# Tuning a minibinder against a lipocalin-like protein

The target, a lipocalin-like domain-containing protein from Flavobacteriaceae: MKYVLSCLVLLVLVTSCSKIEQNNDPIVGIWKHTVKTATNLNKMVVDNEEWIFNDVFLGRFHGYKSGKVVYQTDFKWSVNGNIYIVSYPGTDFPDDFVKIKETDEGTVLMRIEGKVFAEKQ

The starting design, a minibinder of 77 residues: SELRRRLREMMEEYLERRYGPRFRELRRRLVELQQQLRQGQGDQEEIRREMRRVFDQADELFDEYYAEEDEFERLIQ

This is the structural model for those sequences.
């Protein structure tokens, strides 16, 4: 009887640790970039870009024009330390390499050369 | 003013000539390392460490760039 209870306690502890498998990465969420110069994505001019990062290492990119989605594609993401790698299978988009940076005006994804990639929503 | 705008344009050209190629080389290195990871080539953990070192080098380069840009902005006020 005592050993059965001890095994049950250990089992509960193991299942509690498995809750840590949920991806609570700070990149999960919605990130936007306001395009200051018109960008031609697949013959569509866009004024806003949006990256929706999900918690299973995938995401959705939207190009907007006047509040409408005029371009869209899926992406994959991964993390290496504090570096996020974003790739766009099925497109000719190059990989993006970004870090999360906290600023006075909010949280941003920052490119290698210090330019803002997108802002957390 | 027209003079201030022209000076800022010259500053941007100077900074691009001095720092642009160095940033592009670091990015090219990241692309190469990421391709090695995708293809399963080499020691995966060492490649990931090298990527982090390259990104740290980029952070240092950006600090140099920013310090020089800030100095120019002070001079053209």

The site spans strands and loops. The target's strands present hydrophobic I83, I85, F97 and V98 along with polar N80 and positively charged K99. Its loops add acidic D95 and a stretch comprising R111, I112, E113 and G114.

The binder meets this surface with two helices. Helix 1 contributes F23, R27, L30, V31, Q34 and R38, and helix 2 contributes R48, M51, R52, F55, A58, D59 and F62.

All structures and binding outcomes here are computed predictions, and none is measured in an experiment. Each candidate makes one change to the working design, the best sequence so far, and is compared with it.

1. The sequence containing R48->S is predicted to bind the target far more loosely. In helix 2, R48 rests against target N80 and hydrogen-bonds to it through its own backbone. With serine, the binder has no reliable placement on the target. Serine could still offer that backbone bond, so the loss of the long side chain is the likelier cause. R48 stays.

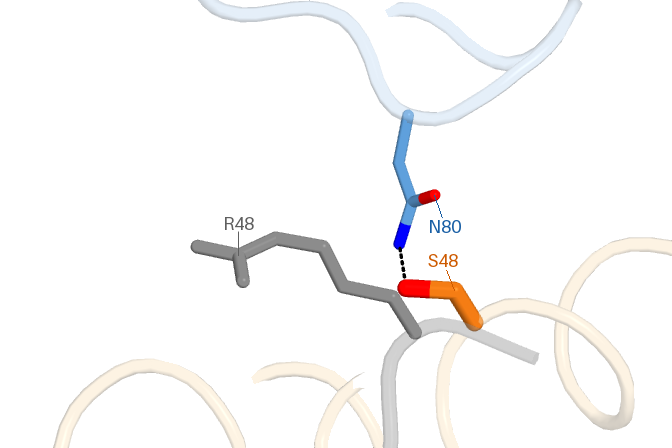
R48->S beside target N80, with the old side chain in gray, the new one in orange and the target's residues in blue. Here and below, any dashes link polar atoms that lie close in one sampled model; only those that persist from model to model count as bonds in the text.

2. F55->W, compared with the working design, is predicted to enhance affinity greatly. F55 in helix 2 lies against target I83, F97, V98, K99 and I112. Tryptophan keeps these partners and also reaches target R111. Its larger ring system probably covers this mostly hydrophobic patch more completely. W55 is carried forward.

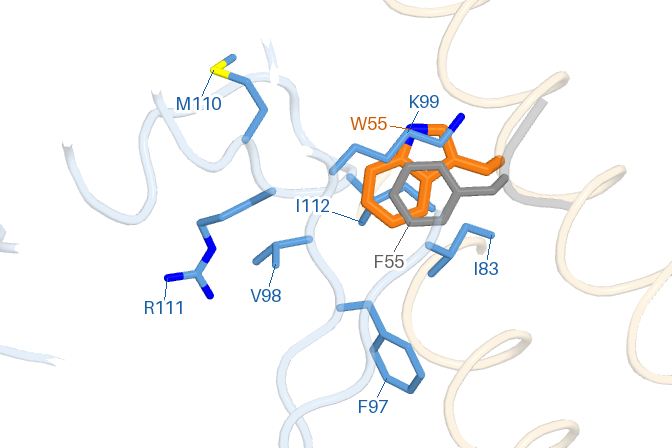
F55->W among target I83, F97, V98, K99, M110, R111 and I112.

3. The A58->I variant is computed to lose much of its affinity. A58 in helix 2 sets its single methyl group against target I112, and with isoleucine no dependable complex emerges. Where alanine already reaches the target, a bulky branched side chain may simply have no room. The working design keeps A58.

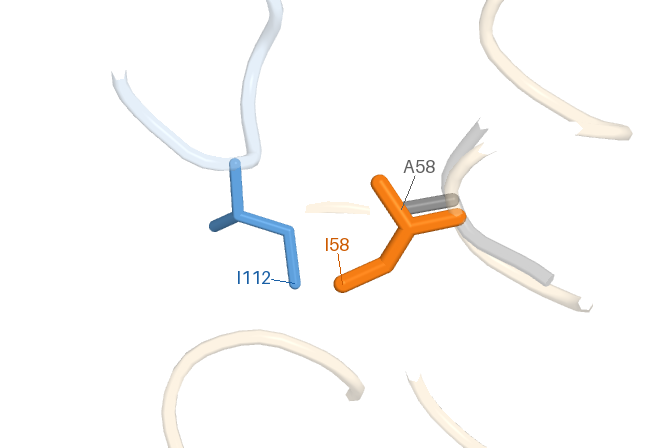
A58->I near target I112, with the variant laid onto the earlier design's pose.

4. Relative to the working design, M51->Q seems to leave predicted complex formation unaffected. M51 in helix 2 touches target F97, whereas glutamine hydrogen-bonds to target N80, against which binder R52 now also settles. A side chain of similar length appears to trade a hydrophobic contact for a polar one of similar worth. Without a gain, M51 stays.

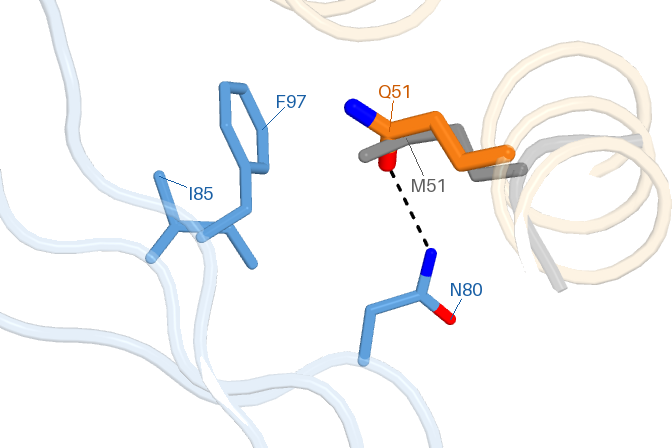
M51->Q with target N80, I85 and F97.

5. The sequence containing V31->A is expected to bind about as tightly as before. V31 in helix 1 leans on target F97, which the shorter alanine only grazes. This contact probably adds little, perhaps because several other binder residues cover the same ring. V31 is retained.

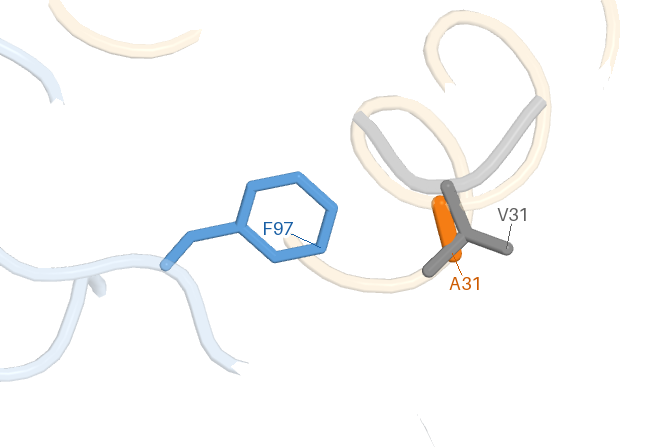
V31->A next to target F97.

6. Q34->W is predicted to preserve the working design's affinity. Q34 in helix 1 lies across target I85 and F97. Tryptophan holds both and adds packing and a hydrogen bond with target D95, but binder M51 loses contact with F97. The gain and the loss may cancel, and the change is set aside.

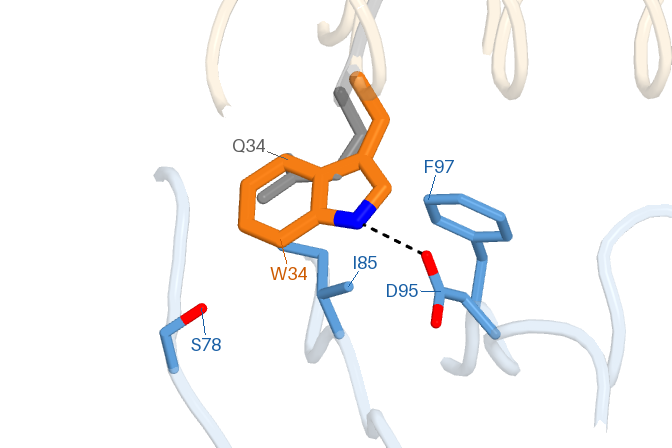
Q34->W with target S78, I85, D95 and F97.

7. The R52->M variant keeps its modelled affinity. R52 in helix 2 hydrogen-bonds to target N80, while methionine gives up that bond and merely brushes target G81 and I83. The bond seems dispensable, as often happens when water can satisfy the same polar groups. The working design stays as it is.

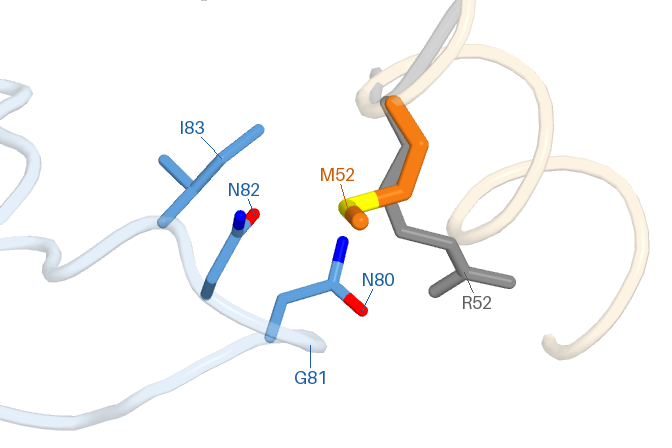
R52->M alongside target N80, G81, N82 and I83.

8. Relative to the working design, L30->F is predicted to strongly disfavor complex formation. Both side chains reach target F97 and I112 from helix 1, but their neighbors shift. Binder F23 loses target E113, and binder R27 loses both target I112 and its hydrogen bond to the D95 backbone. Helix 2 gains packing of R52 on target N80 and a salt bridge from D56 to target K99, apparently too little to compensate. The larger ring may lever helix 1 out of place, and L30 stays.

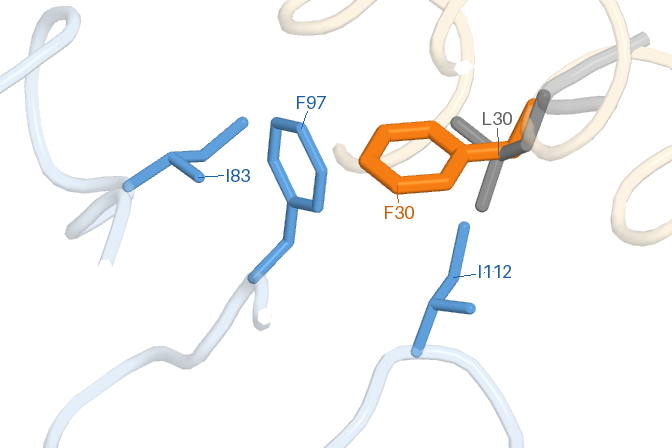
L30->F with target I83, F97 and I112, the old binder laid onto the new pose.

9. The sequence containing W55->K is computed to bind far more loosely. Tryptophan's broad contact with the target, from I83 and F97 across to I112, disappears. Lysine instead forms a salt bridge with target D95, and the binder sits differently. A charged, flexible side chain seems a poor match for the patch the ring covers. W55 remains.

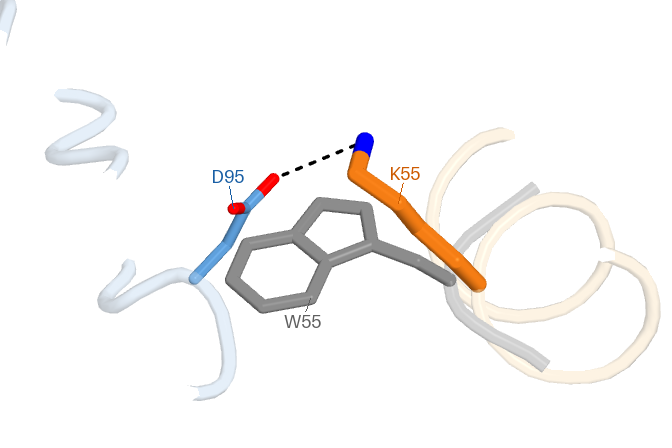
W55->K and target D95, with the old binder superimposed on the new pose.

10. M51->N, compared with the working design, is predicted to reduce affinity sharply. Methionine reaches from helix 2 to target F97, but the variant's placement is too uncertain to assign contacts. Since glutamine is tolerated here, polarity alone is an unlikely cause. Asparagine is one carbon shorter than glutamine and less favorable in a helix, and either could matter. M51 is kept.

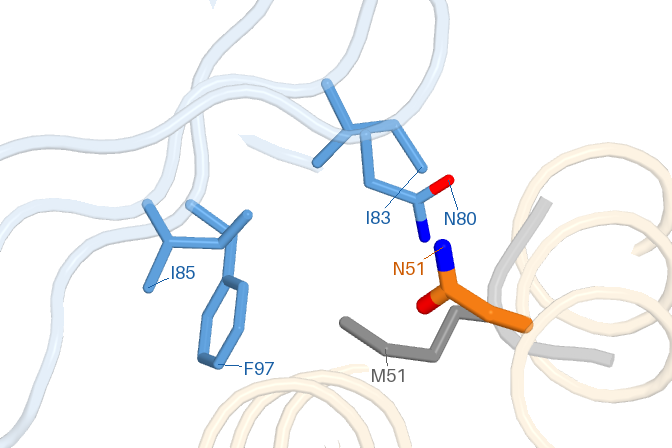
M51->N with target N80, I83, I85 and F97, the variant laid onto the earlier design's pose.

11. The E68->D variant is expected to keep its affinity. Neither acid makes lasting contact with the target from this position in helix 2. Shortening the side chain while keeping its charge probably leaves the interface undisturbed. The change is not adopted.

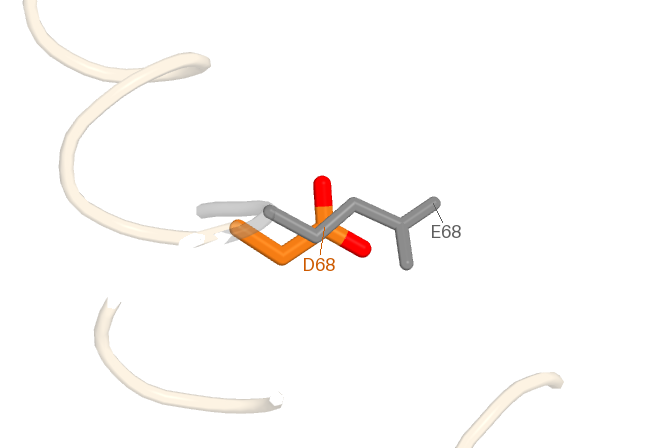
E68->D, with no target residue close enough to be drawn.

12. Relative to the working design, V31->H seems to make little difference to computed complex formation. Valine touches only target F97, while histidine also reaches P94 and D95. Nearby in helix 1, R27 exchanges its hydrogen bond to the target's D95 backbone for a salt bridge with target E113. Position 31 appears permissive, with wider contact bringing no net benefit. V31 stays.

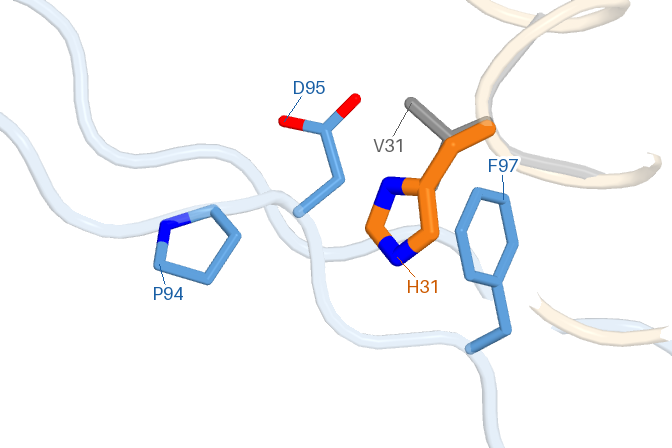
V31->H beside target P94, D95 and F97.

13. The sequence containing F62->L is predicted to bind the target more tightly. In the working design, F62 in helix 2 meets only target G114. Leucine lies against both E113 and G114, although binder R27 loses its contact with target I112. The smaller hydrophobic side chain may follow the shape of this loop better than a rigid ring does. L62 joins W55 in the working design.

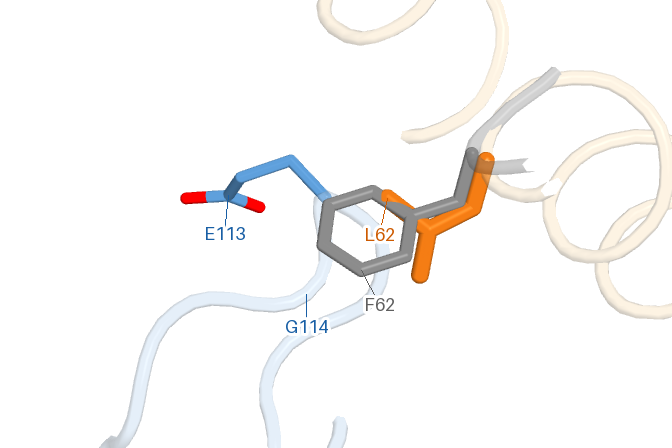
F62->L beside target E113 and G114.

14. W55->L, compared with the working design, is predicted to reduce affinity greatly. Of tryptophan's target partners, leucine keeps only I83, and it picks up N80. Across in helix 1, L30, V31 and Q34 lose target I112, F97 and I85, respectively. New contacts from binder R27 to target I112 and E113, and from binder D59 to target N82, do not make up the difference. Hydrophobicity alone seems insufficient where a broad ring helps seat both helices. W55 stays.

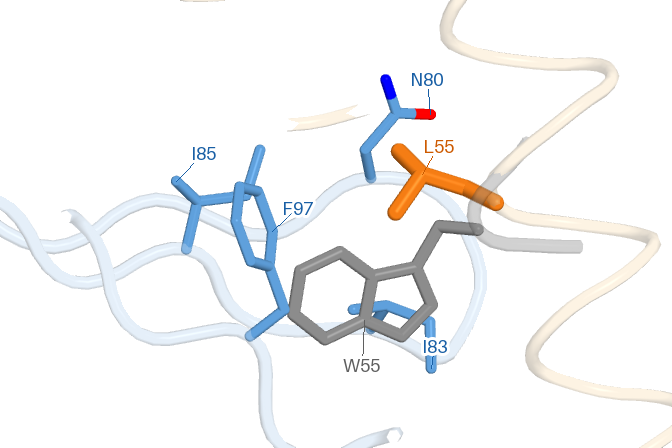
W55->L with target N80, I83, I85 and F97, the old binder laid onto the new pose.

15. The V31->A variant, now made with L62 present, keeps its predicted affinity. Alanine again gives up most of valine's contact with target F97, and this time binder R27 settles against target F97 and I112. Agreement across two backgrounds supports the inference that valine contributes little here. The working design still keeps V31.

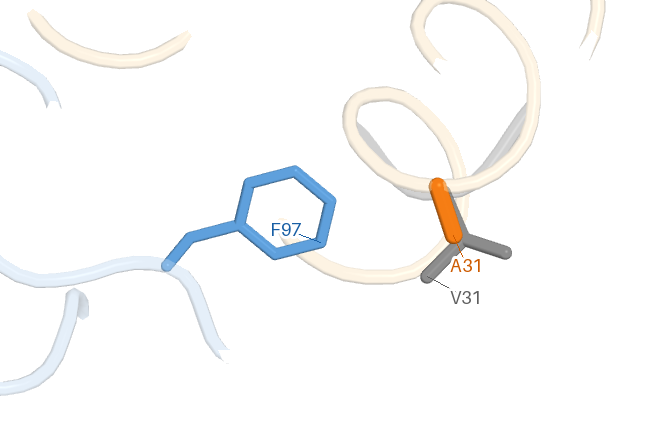
V31->A shown with target F97.

16. Relative to the working design, F23->S seems to disfavor modelled complex formation. F23 in helix 1 covers target I112 and E113, whereas serine scarcely reaches E113. Binder R27 gains contact with I112 and a salt bridge to E113, but these apparently cannot replace the ring's nonpolar surface. F23 is retained.

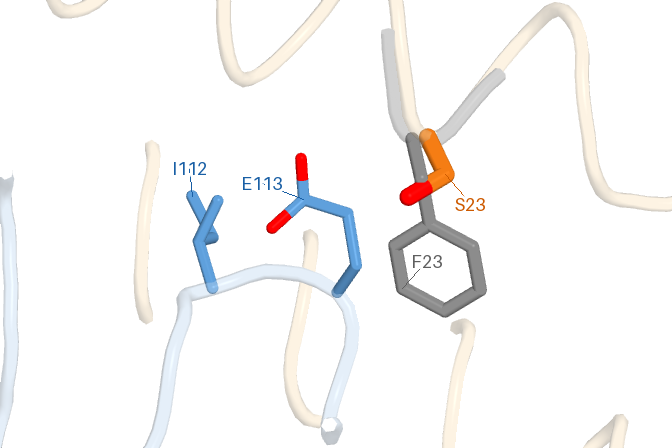
F23->S near target I112 and E113.

17. The sequence containing D59->S is predicted to bind with essentially unchanged tightness. D59 in helix 2 forms a salt bridge with target K99, and serine finds no consistent partner. The attraction between the charges may only just repay the cost of shedding their water. With nothing gained, D59 stays.

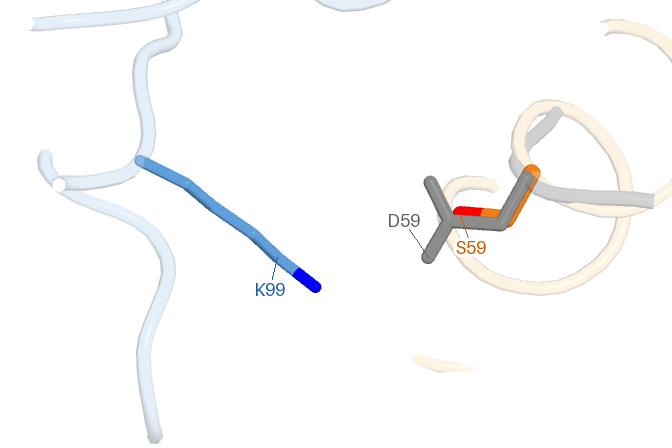
D59->S beside target K99.

18. L26->W, compared with the working design, is expected to reduce affinity steeply. L26 in helix 1 only skims target I112, yet with tryptophan the binder finds no well-defined position. That faint contact does not explain the loss, though the large ring might crowd the interface or the binder's own helices. L26 remains.

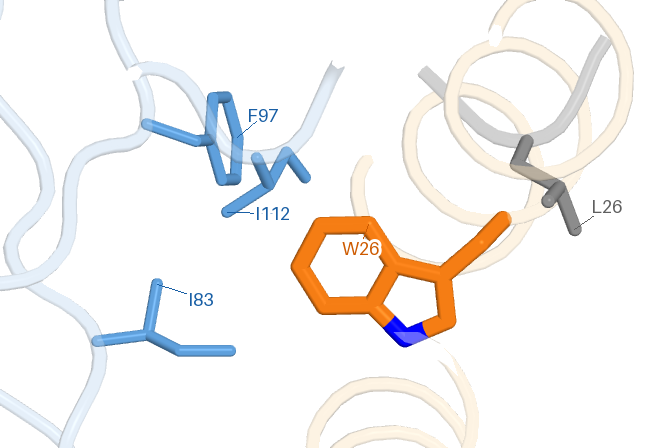
L26->W with target I83, F97 and I112, the variant laid onto the earlier design's pose.

The best design overall is candidate 13, which carries F55->W + F62->L. It is predicted to bind far better than the starting design, and its interface is modelled with confidence.

Its sequence: SELRRRLREMMEEYLERRYGPRFRELRRRLVELQQQLRQGQGDQEEIRREMRRVWDQADELLDEYYAEEDEFERLIQ

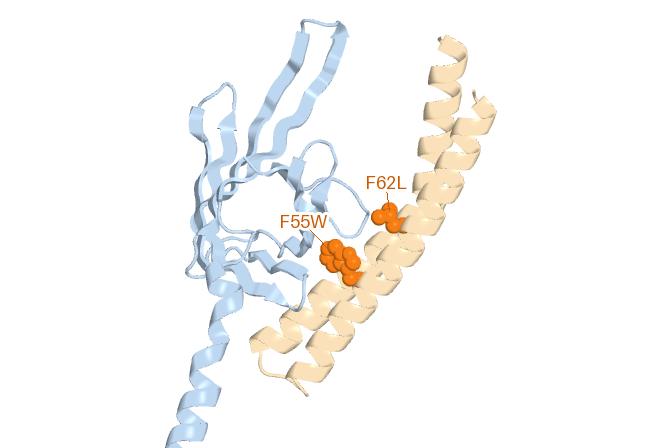
The whole final complex, with the target in pale blue, the binder in pale orange and the side chains from F55->W + F62->L as orange spheres.

For this target, the predictions favor a binder that closely covers the hydrophobic surface around target I83, F97 and I112. Binder position 55 appears to anchor the interface and wants a large aromatic side chain: tryptophan does far better than phenylalanine, leucine or lysine. Along the target loop from I112 to G114, the predictions prefer phenylalanine to serine at binder position 23, and leucine to phenylalanine at 62. Near target N80 and F97 they favor long side chains, with arginine at binder position 48 and methionine or glutamine at 51.

The predictions argue against shortening binder positions 48 and 51, and against adding bulk at L26, L30 or A58, although each of those three is probed with only one replacement. Binder positions 31, 34, 52, 59 and 68 accept the individual changes tried, even those that remove a hydrogen bond or a salt bridge. Predicted affinity here seems to depend more on side chains of fitting size and shape than on extra polar contacts.